Target, a bacterial VRR-NUC domain-containing protein: MNGSSEKAIVGKILRFLNALPGCVARKRWGGGMGVAGDPDITGCLCGHHLEFEVKRPGEQPTVLQAKRLEEWRQAGAVVAVVTSVEEVRSILASEGLLEADGAETS

Starting binder, a nanobody (VHH): QVQLQESGGGLVQAGGSLRLSCAVSGISVSRYTMYWYRQAPGKQRELVAIIQINGYTIYADSAKGRFTISRDNTKNTVYLQMDNLKPEDTAVYYCNAGRRLLSYWGQGTQVTVSS

Predicted complex (target, then binder):
Amino acid sequence: MNGSSEKAIVGKILRFLNALPGCVARKRWGGGMGVAGDPDITGCLCGHHLEFEVKRPGEQPTVLQAKRLEEWRQAGAVVAVVTSVEEVRSILASEGLLEADGAETS
Amino acid sequence: QVQLQESGGGLVQAGGSLRLSCAVSGISVSRYTMYWYRQAPGKQRELVAIIQINGYTIYADSAKGRFTISRDNTKNTVYLQMDNLKPEDTAVYYCNAGRRLLSYWGQGTQVTVSS
């Protein structure tokens, strides 16, 4: 069994994000007092708001989860559905938020 | 000046297929999340499909299994293949590009599905 549960993927992404200079990221609690469908990970990287929905490869978010991501994007966040650290890295690079890529785009 | 132009709509009988195209200029589709939305008369606009910059696709429940979003970065064009069309799919279909606060919309293309 490969063991890459959604929970395990979330943990790997949080470790990656919190290791980045200028980044704080937290797992969002999704219990009864939370907002239904909100993304799994919320954070800030050097003043830029991050919101990620985490899925195992091949799984899709619910319609509500997709709606929540779009709400956060329209408020200015970097948003995505991601299945790995590599996907998170790629998205941050495309936004110019990783040190090397950020220097090139700004 | 960013432009998104939808095409490929029209009248089709139930059970039929259409392929919508969204030709984009002024931005690269490879650097934006691309969306298809639709709006029927008297109803709110609703999401149909998303393709993220990493290629991940997301579908509304009404579209799953029947619609496929795709992107051709070489042609800077996004597609929506719509199969097994139903009268309930009748709407104006809009292409949208989004990146953080940036949002660009096409003018829409009418799809009409007759029974």
């Amino acid at each position: 069994m490969n063991g890459s549960s959604e929970k395990a993927i979330v943990g790997k992404i949080l470790r990656f994000l919190n290791a980045l200079p200028g980044c704080v990221a937290r797992k969002r609690w999704g219990g009864g007092m939370g907002v239904a469908g909100d993304p799994d990970i919320t954070g800030c990287l050097c003043g830029h708001h991050l919101e990620f929905e985490v899925k195992r490869p091949g799984e899709q978010p619910t319609v509500l989860q997709a709606k929540r991501l779009e709400e956060w994007r329209q408020a200015g966040a970097v948003v995505a559905v991601v299945t790995s650290v590599e996907e998170v890295r790629s998205i941050l690079a495309s936004e110019g938020l990783l040190e090397a890529d950020g220097a090139e785009t700004s | 000046q960013v432009q998104l132009q939808e095409s490929g709509g029209g009248l089709v009988q139930a059970g039929g297929s259409l392929r919508l195209s969204c030709a984009v200029s002024g931005i690269s589709v490879s650097r934006y999340t691309m969306y298809w939305y639709r709006q029927a008369p008297g109803k709110q606009r609703e999401l149909v499909a998303i393709i993220q910059i990493n290629g991940y696709t997301i579908y509304a429940d009404s579209a799953k299994g029947r619609f496929t979003i795709s992107r051709d970065n070489t042609k800077n064009t996004v597609y929506l293949q719509m199969d097994n069309l139903k009268p309930e799919d009748t709407a104006v279909y809009y292409c949208n590009a989004g990146r953080r606060l940036l949002s660009y919309w096409g003018q829409g293309t009418q799809v009409t599905v007759s029974s």

The site on the target spans a loop carrying Gln60 and Pro61, the helix around Glu70 and Arg73, strand residues including His48 and Val78 to Val82, and the helix from Glu87 to Glu95. The nanobody faces it with its three variable loops, CDR1, CDR2 and CDR3. Numbering is sequential along each chain and follows no antibody scheme.

All structures and binding effects here are computed, not measured, and may be mistaken. Each mutant changes a binder residue and is compared with the baseline, the best design up to that point.

Q: What does Arg100Val, in CDR3, do to the starting design?

A: Predicted binding is reduced. The binder's Arg100 forms a salt bridge with the target's Glu95, hydrogen-bonds to His48, and lies against His48, Gly76 and Val78, while its backbone bonds to Arg73. With valine, the model finds no reliable placement for the binder. A short, uncharged side chain probably cannot replace one that offers both a long packing surface and a charged tip.

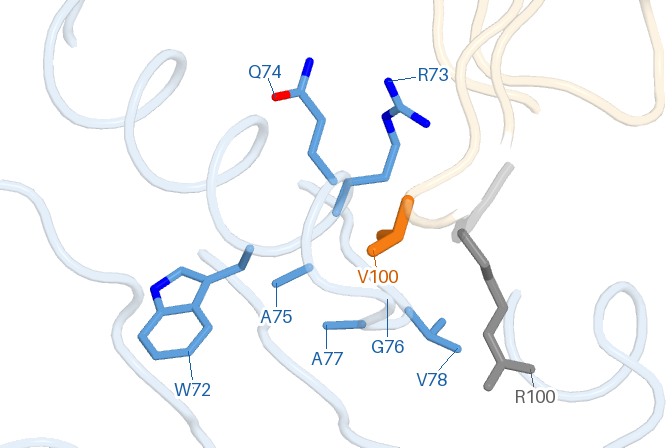
Arg100Val, with the mutant laid onto the earlier pose near the target's Arg73, Gly76 and Val78, showing the old side chain in gray, the new in orange and target residues in blue. Dashes in these pictures mark polar contacts in a single prediction; the text counts only contacts that most of the models share.

Q: How does Thr57Gln, in CDR2, compare?

A: It ranks about level with the baseline, which stays. Threonine and glutamine both hydrogen-bond to the target's Gln60 through their backbone, so the side chain appears to matter little.

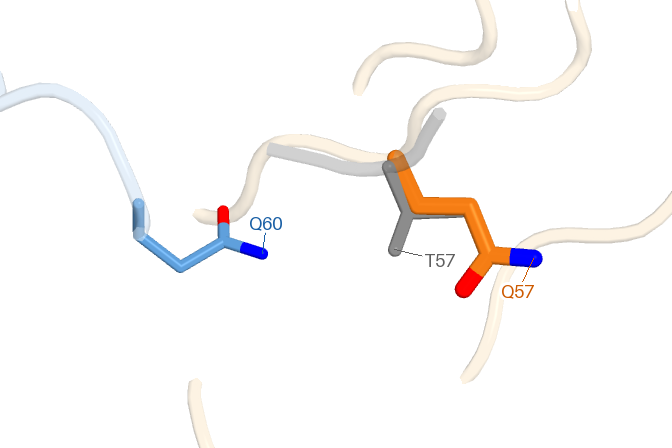
Thr57Gln beside the target's Gln60.

Q: What follows from Tyr56Val, also in CDR2?

A: Predicted binding is essentially unchanged, and tyrosine is kept. Its ring rests on the target's Pro61, Val81 and Thr83, and it hydrogen-bonds to the backbone of Glu59. Valine keeps only the Val81 contact, while the binder's Tyr59 gains a backbone bond to the target's Gln60. The ring's wider reach seems dispensable, or is offset by that new bond.

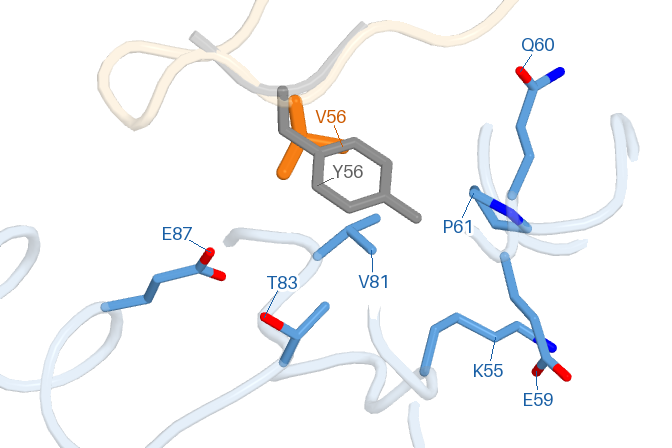
Tyr56Val with the target's Glu59, Pro61, Val81 and Thr83.

Q: How does the CDR2 mutation Gln52Ile fare?

A: The calculation strongly disfavors it. The binder's Gln52 lies against the target's Ala80 and Val81 and hydrogen-bonds to the Val81 backbone. Isoleucine might look suited to such nonpolar neighbors, but its side chain cannot bond to the strand's backbone, and the mutant has no dependable pose.

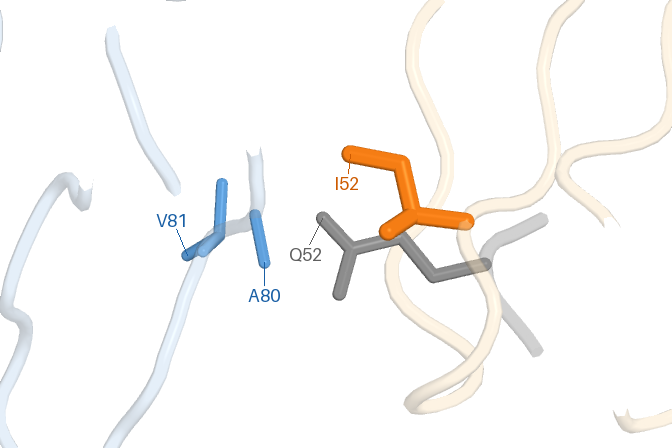
Gln52Ile next to the target's Ala80 and Val81.

Q: What is the effect of Arg100Asp in CDR3?

A: This mutant is predicted to bind much more weakly, and it cannot be placed with confidence. Like valine, aspartate lacks arginine's reach across the target's His48 and Val78. It would also bring a negative charge to the position that pairs with the target's Glu95, which may explain why the penalty is larger.

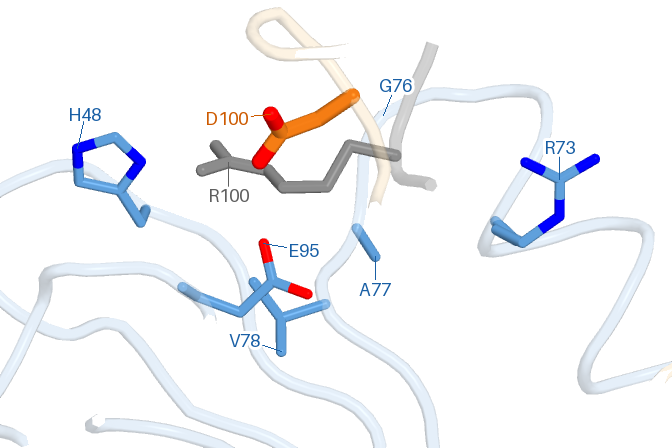
Arg100Asp with the target's His48, Arg73, Val78 and Glu95.

Q: What happens with Arg31Thr in CDR1?

A: The ranking hardly moves, so the baseline stands. The binder's Arg31 hydrogen-bonds to the backbone of the target's Ser94, whereas threonine makes no lasting contact. That bond apparently contributes little, as is common for long, flexible side chains that water can satisfy equally well.

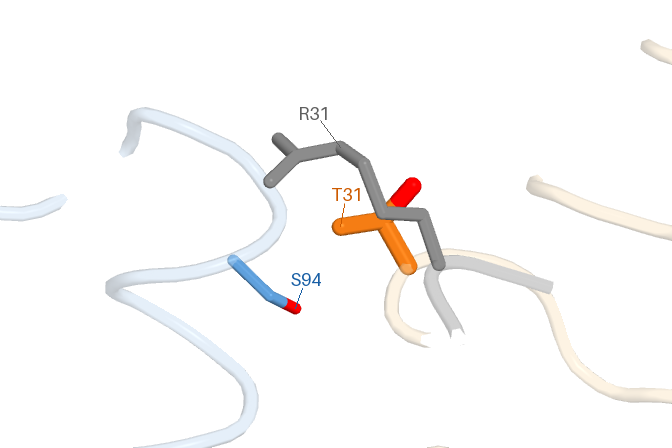
Arg31Thr near the target's Ser94.

Q: How does Gln52Thr, in CDR2, perform?

A: It ranks far lower, and the model settles on no trustworthy pose. Threonine can form hydrogen bonds, but it is probably too short to reach the target's Val81 backbone as glutamine does. Both threonine and isoleucine also branch close to the main chain, so shape may matter here alongside polarity.

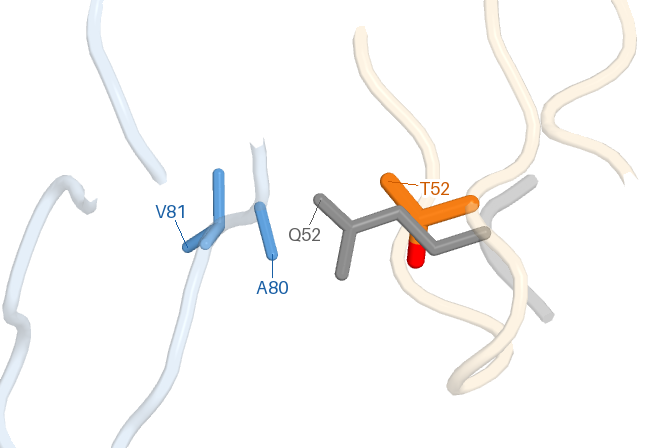
Gln52Thr next to the target's Ala80 and Val81.

Q: What does Leu101Arg do in CDR3?

A: Predicted binding is improved, and this mutant becomes the baseline. Arginine lies against the target's Ala75 and Gly76 just as leucine does, while the binder's Ser103 gains a hydrogen bond to the target's Arg73. Arginine's nonpolar stem can stand in for leucine at this helix end. The benefit may come from a small adjustment of CDR3, since no new bond from the charged tip accounts for it.

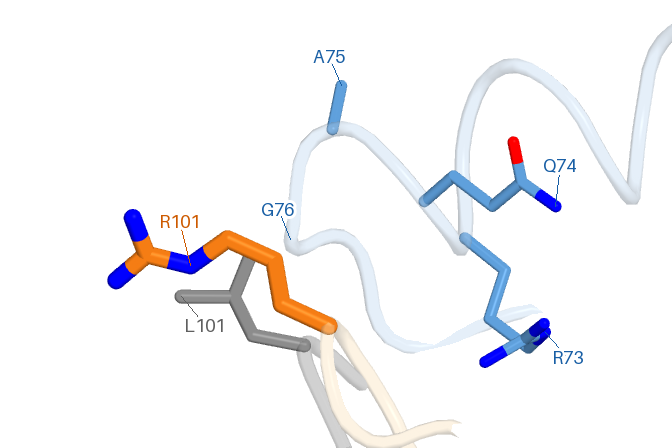
Leu101Arg with the target's Arg73, Gln74, Ala75 and Gly76.

Q: With Arg101 in place, what comes of Ser103Ile in CDR3?

A: Predicted binding is sharply reduced, and no convincing pose emerges. Isoleucine lacks the hydroxyl that lets the binder's Ser103 bond to the target's Arg73. The starting design manages without that bond, however, so a bulky, branched side chain may also crowd the interface or disturb the loop.

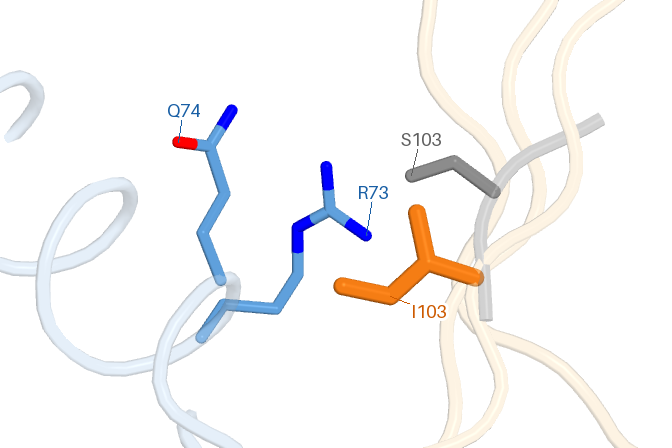
Ser103Ile near the target's Arg73 and Gln74.

Q: How does Tyr56Val behave in the design carrying Arg101?

A: Again the calculation shows no clear preference, and tyrosine stays. Valine retains contact with the target's Val81 but gives up Pro61 and the bond to the Glu59 backbone. Elsewhere, the binder's Asn54 comes to rest on the target's Ile91, and the binder's Thr57 loses its backbone bond to the target's Gln60. These shifts appear to balance out.

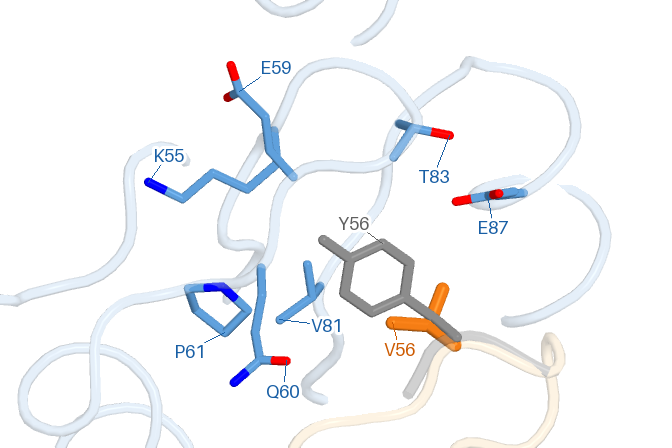
Tyr56Val with the target's Glu59, Gln60, Pro61 and Val81.

Q: What is the outcome of Asn54Phe in CDR2?

A: The mutant ranks far below the baseline. The binder's Asn54 only grazes the target's Val81, Glu87 and Ile91, yet phenylalanine leaves the binder without a reliable placement. Light contact need not mean spare room: the ring may be too large, or poorly matched to the charged Glu87.

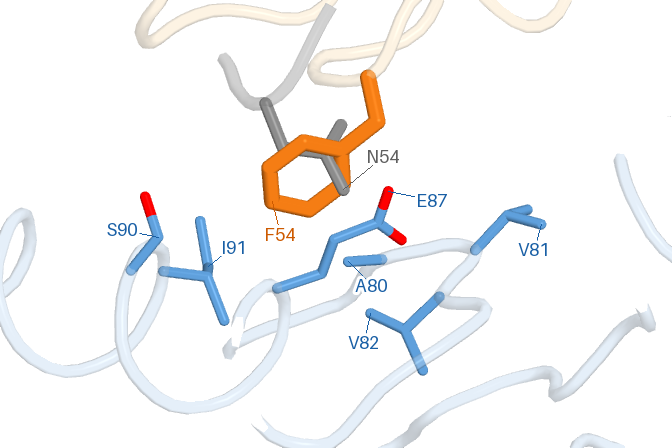
Asn54Phe among the target's Val81, Glu87 and Ile91.

Q: Where does the CDR2 mutation Ile58His rank?

A: It ranks lower. The binder's Ile58 sits against the target's Pro61 and Val81, while histidine merely brushes Gln60, Pro61 and Ala66. The bond between the binder's Ser103 and the target's Arg73 also disappears. A flat, polar ring seems a poorer match than an aliphatic side chain for this largely nonpolar patch.

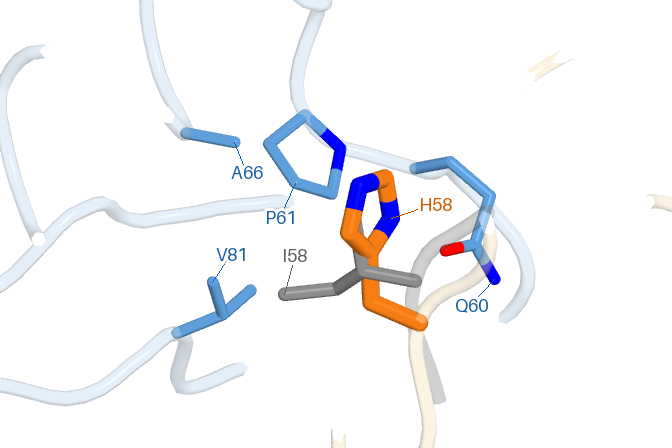
Ile58His with the target's Gln60, Pro61, Ala66 and Val81.

Q: What does Leu102Asn change in CDR3?

A: The mutant is predicted to bind more weakly. The backbone of the binder's Leu102 hydrogen-bonds to the target's Arg73, but asparagine holds no stable contact. The binder's Ser103 and Arg31 also lose their bonds to the target's Arg73 and Ser94, although Arg100 gains one to the target's Gly76 backbone. Since asparagine has the same backbone groups, leucine's side chain probably acts indirectly, by supporting the loop's shape.

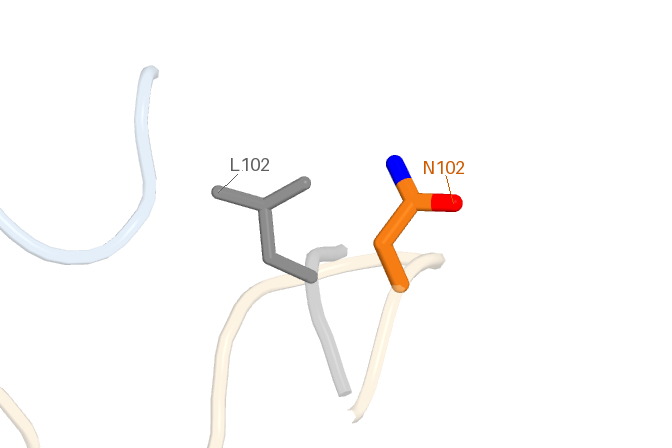
Leu102Asn, with the old binder laid onto the new pose and no target residue close enough to be drawn.

Q: How does Arg99Thr, in CDR3, turn out?

A: It is disfavored by the calculation. Threonine still touches the target's Glu95 but loses arginine's salt bridge to it and a bond to the Ser94 backbone. The binder's Tyr35 also lets go of the target's Glu70, and the binder's Arg31 of the target's Ser94. New contacts from the binder's Tyr37, Ile53 and Asn54, to the target's Arg73, Ser90 and Glu87 respectively, do not compensate. The charge pair likely helps hold the binder in position.

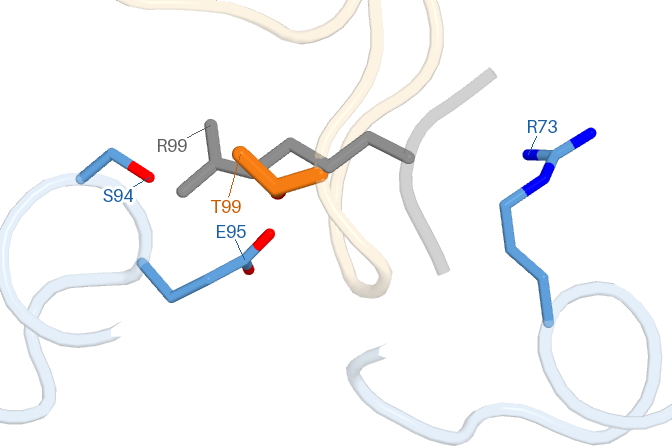
Arg99Thr with the target's Arg73, Ser94 and Glu95.

Q: What is the result of Tyr56Ile in CDR2?

A: This mutant is predicted to bind more tightly and becomes the baseline, with Arg101 retained. Isoleucine keeps the contact with the target's Val81 and drops those with Glu59 and Pro61. The binder's Ile58 gains packing against the target's Gln60, while the binder's Thr57 and Ser103 lose their bonds to the target's Gln60 and Arg73. Valine also touches Val81 but brings no gain, so isoleucine's extra carbon may give a closer fit, though the contacts alone do not establish this.

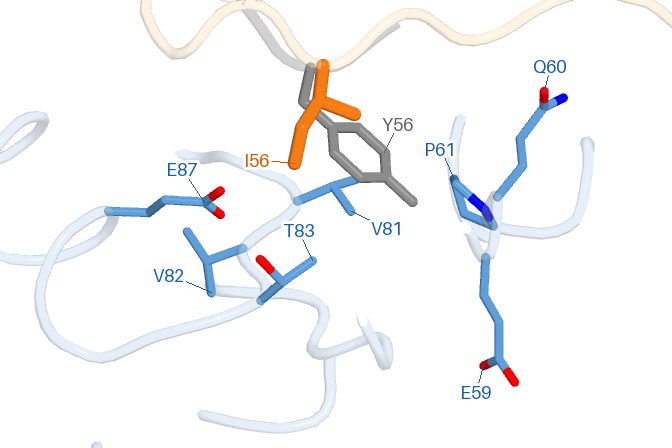
Tyr56Ile with the target's Glu59, Gln60, Pro61 and Val81.

Q: In the design with Ile56 and Arg101, what does Thr33Phe do in CDR1?

A: Predicted binding is greatly reduced. The binder's Thr33 has no persistent target contact, whereas phenylalanine presses against the target's Val79 and Ala80. The binder's Ile58 meanwhile trades the target's Gln60 for Ala66. Added contact is no guarantee of a better fit, and the ring may wedge the surfaces out of their preferred alignment.

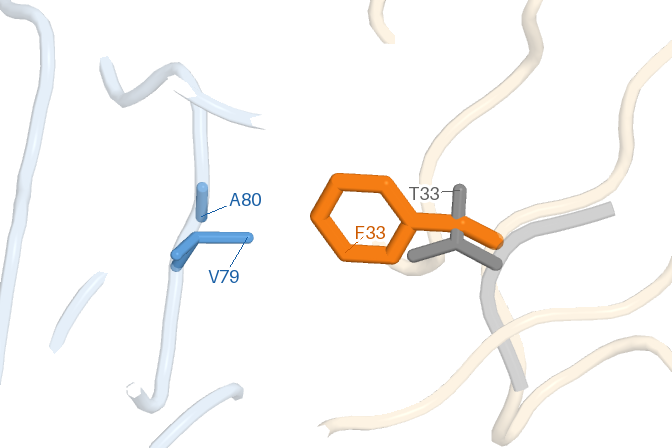
Thr33Phe beside the target's Val79 and Ala80.

Q: How does Asn96Ser, at the base of CDR3, compare?

A: It ranks higher and joins Ile56 and Arg101 in the baseline. The binder's Asn96 only skims the target's Arg73, and serine makes no regular target contact. The binder's Ser103 regains its bond to that arginine, while Arg100 stops packing against the target's Gly76. The effect is probably indirect, with the smaller side chain giving the loop or the target's Arg73 room to settle.

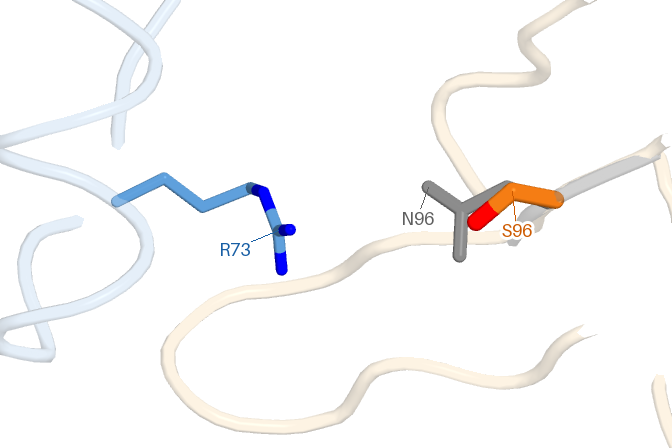
Asn96Ser near the target's Arg73.

Q: What comes of Leu102Ile in CDR3?

A: Predicted binding is about the same, so leucine remains. Both residues make the backbone bond to the target's Arg73. Together with the asparagine result, this suggests that a sizable nonpolar side chain supports the loop, whatever its exact branching.

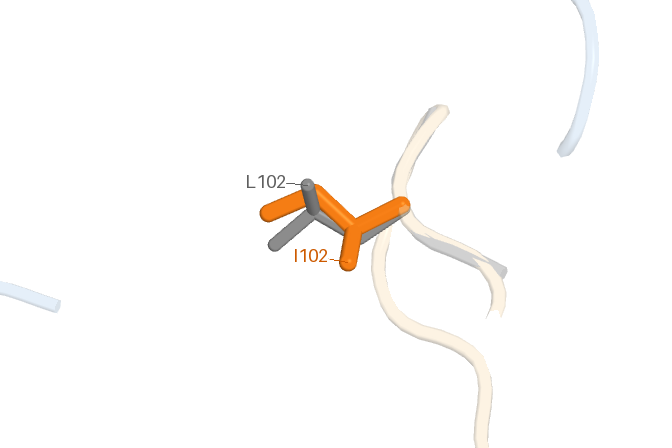
Leu102Ile, with no target residue close enough to be drawn.

The best design overall carries Tyr56Ile, Asn96Ser and Leu101Arg. It ranks far above the starting nanobody, and its predicted interface is moderately confident.

Final sequence: QVQLQESGGGLVQAGGSLRLSCAVSGISVSRYTMYWYRQAPGKQRELVAIIQINGITIYADSAKGRFTISRDNTKNTVYLQMDNLKPEDTAVYYCSAGRRRLSYWGQGTQVTVSS

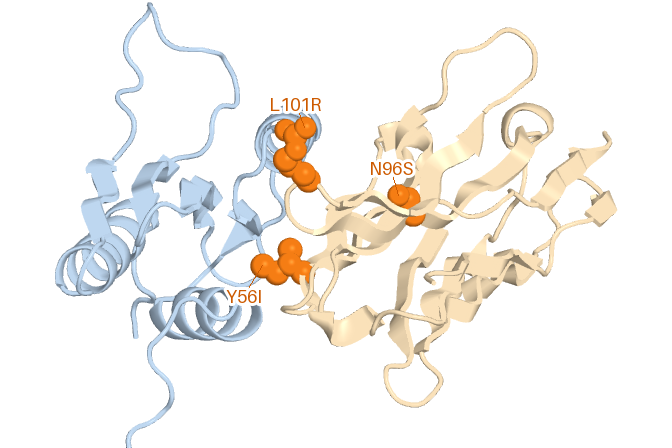
The whole final complex, with the target in pale blue, the binder in pale orange and the side chains that differ from the start as orange spheres.

Against this target, the predictions favor long, positively charged side chains at binder positions 99 and 100, both paired with the target's Glu95, with Arg100 also reaching His48 and Val78. They favor glutamine at binder position 52, bonded to the target's Val81 backbone, and isoleucine at 56 and 58, covering the target's Val81 and the patch around Pro61. The binder's Tyr35, bonded to the target's Glu70 and Arg73, and its Ile53, resting on the target's Ile91, also belong to the interface but are untested.

Around the target's Arg73, the calculation prefers a binder with small serines at 96 and 103, arginine at 101, and leucine or isoleucine at 102. Binder positions 31 and 57 tolerate the replacements tried. It disfavors bulky rings at 33 and 54, short branched residues at 52, histidine at 58, asparagine at 102, isoleucine at 103, and the loss of either arginine facing the target's Glu95, especially when a negative charge takes position 100.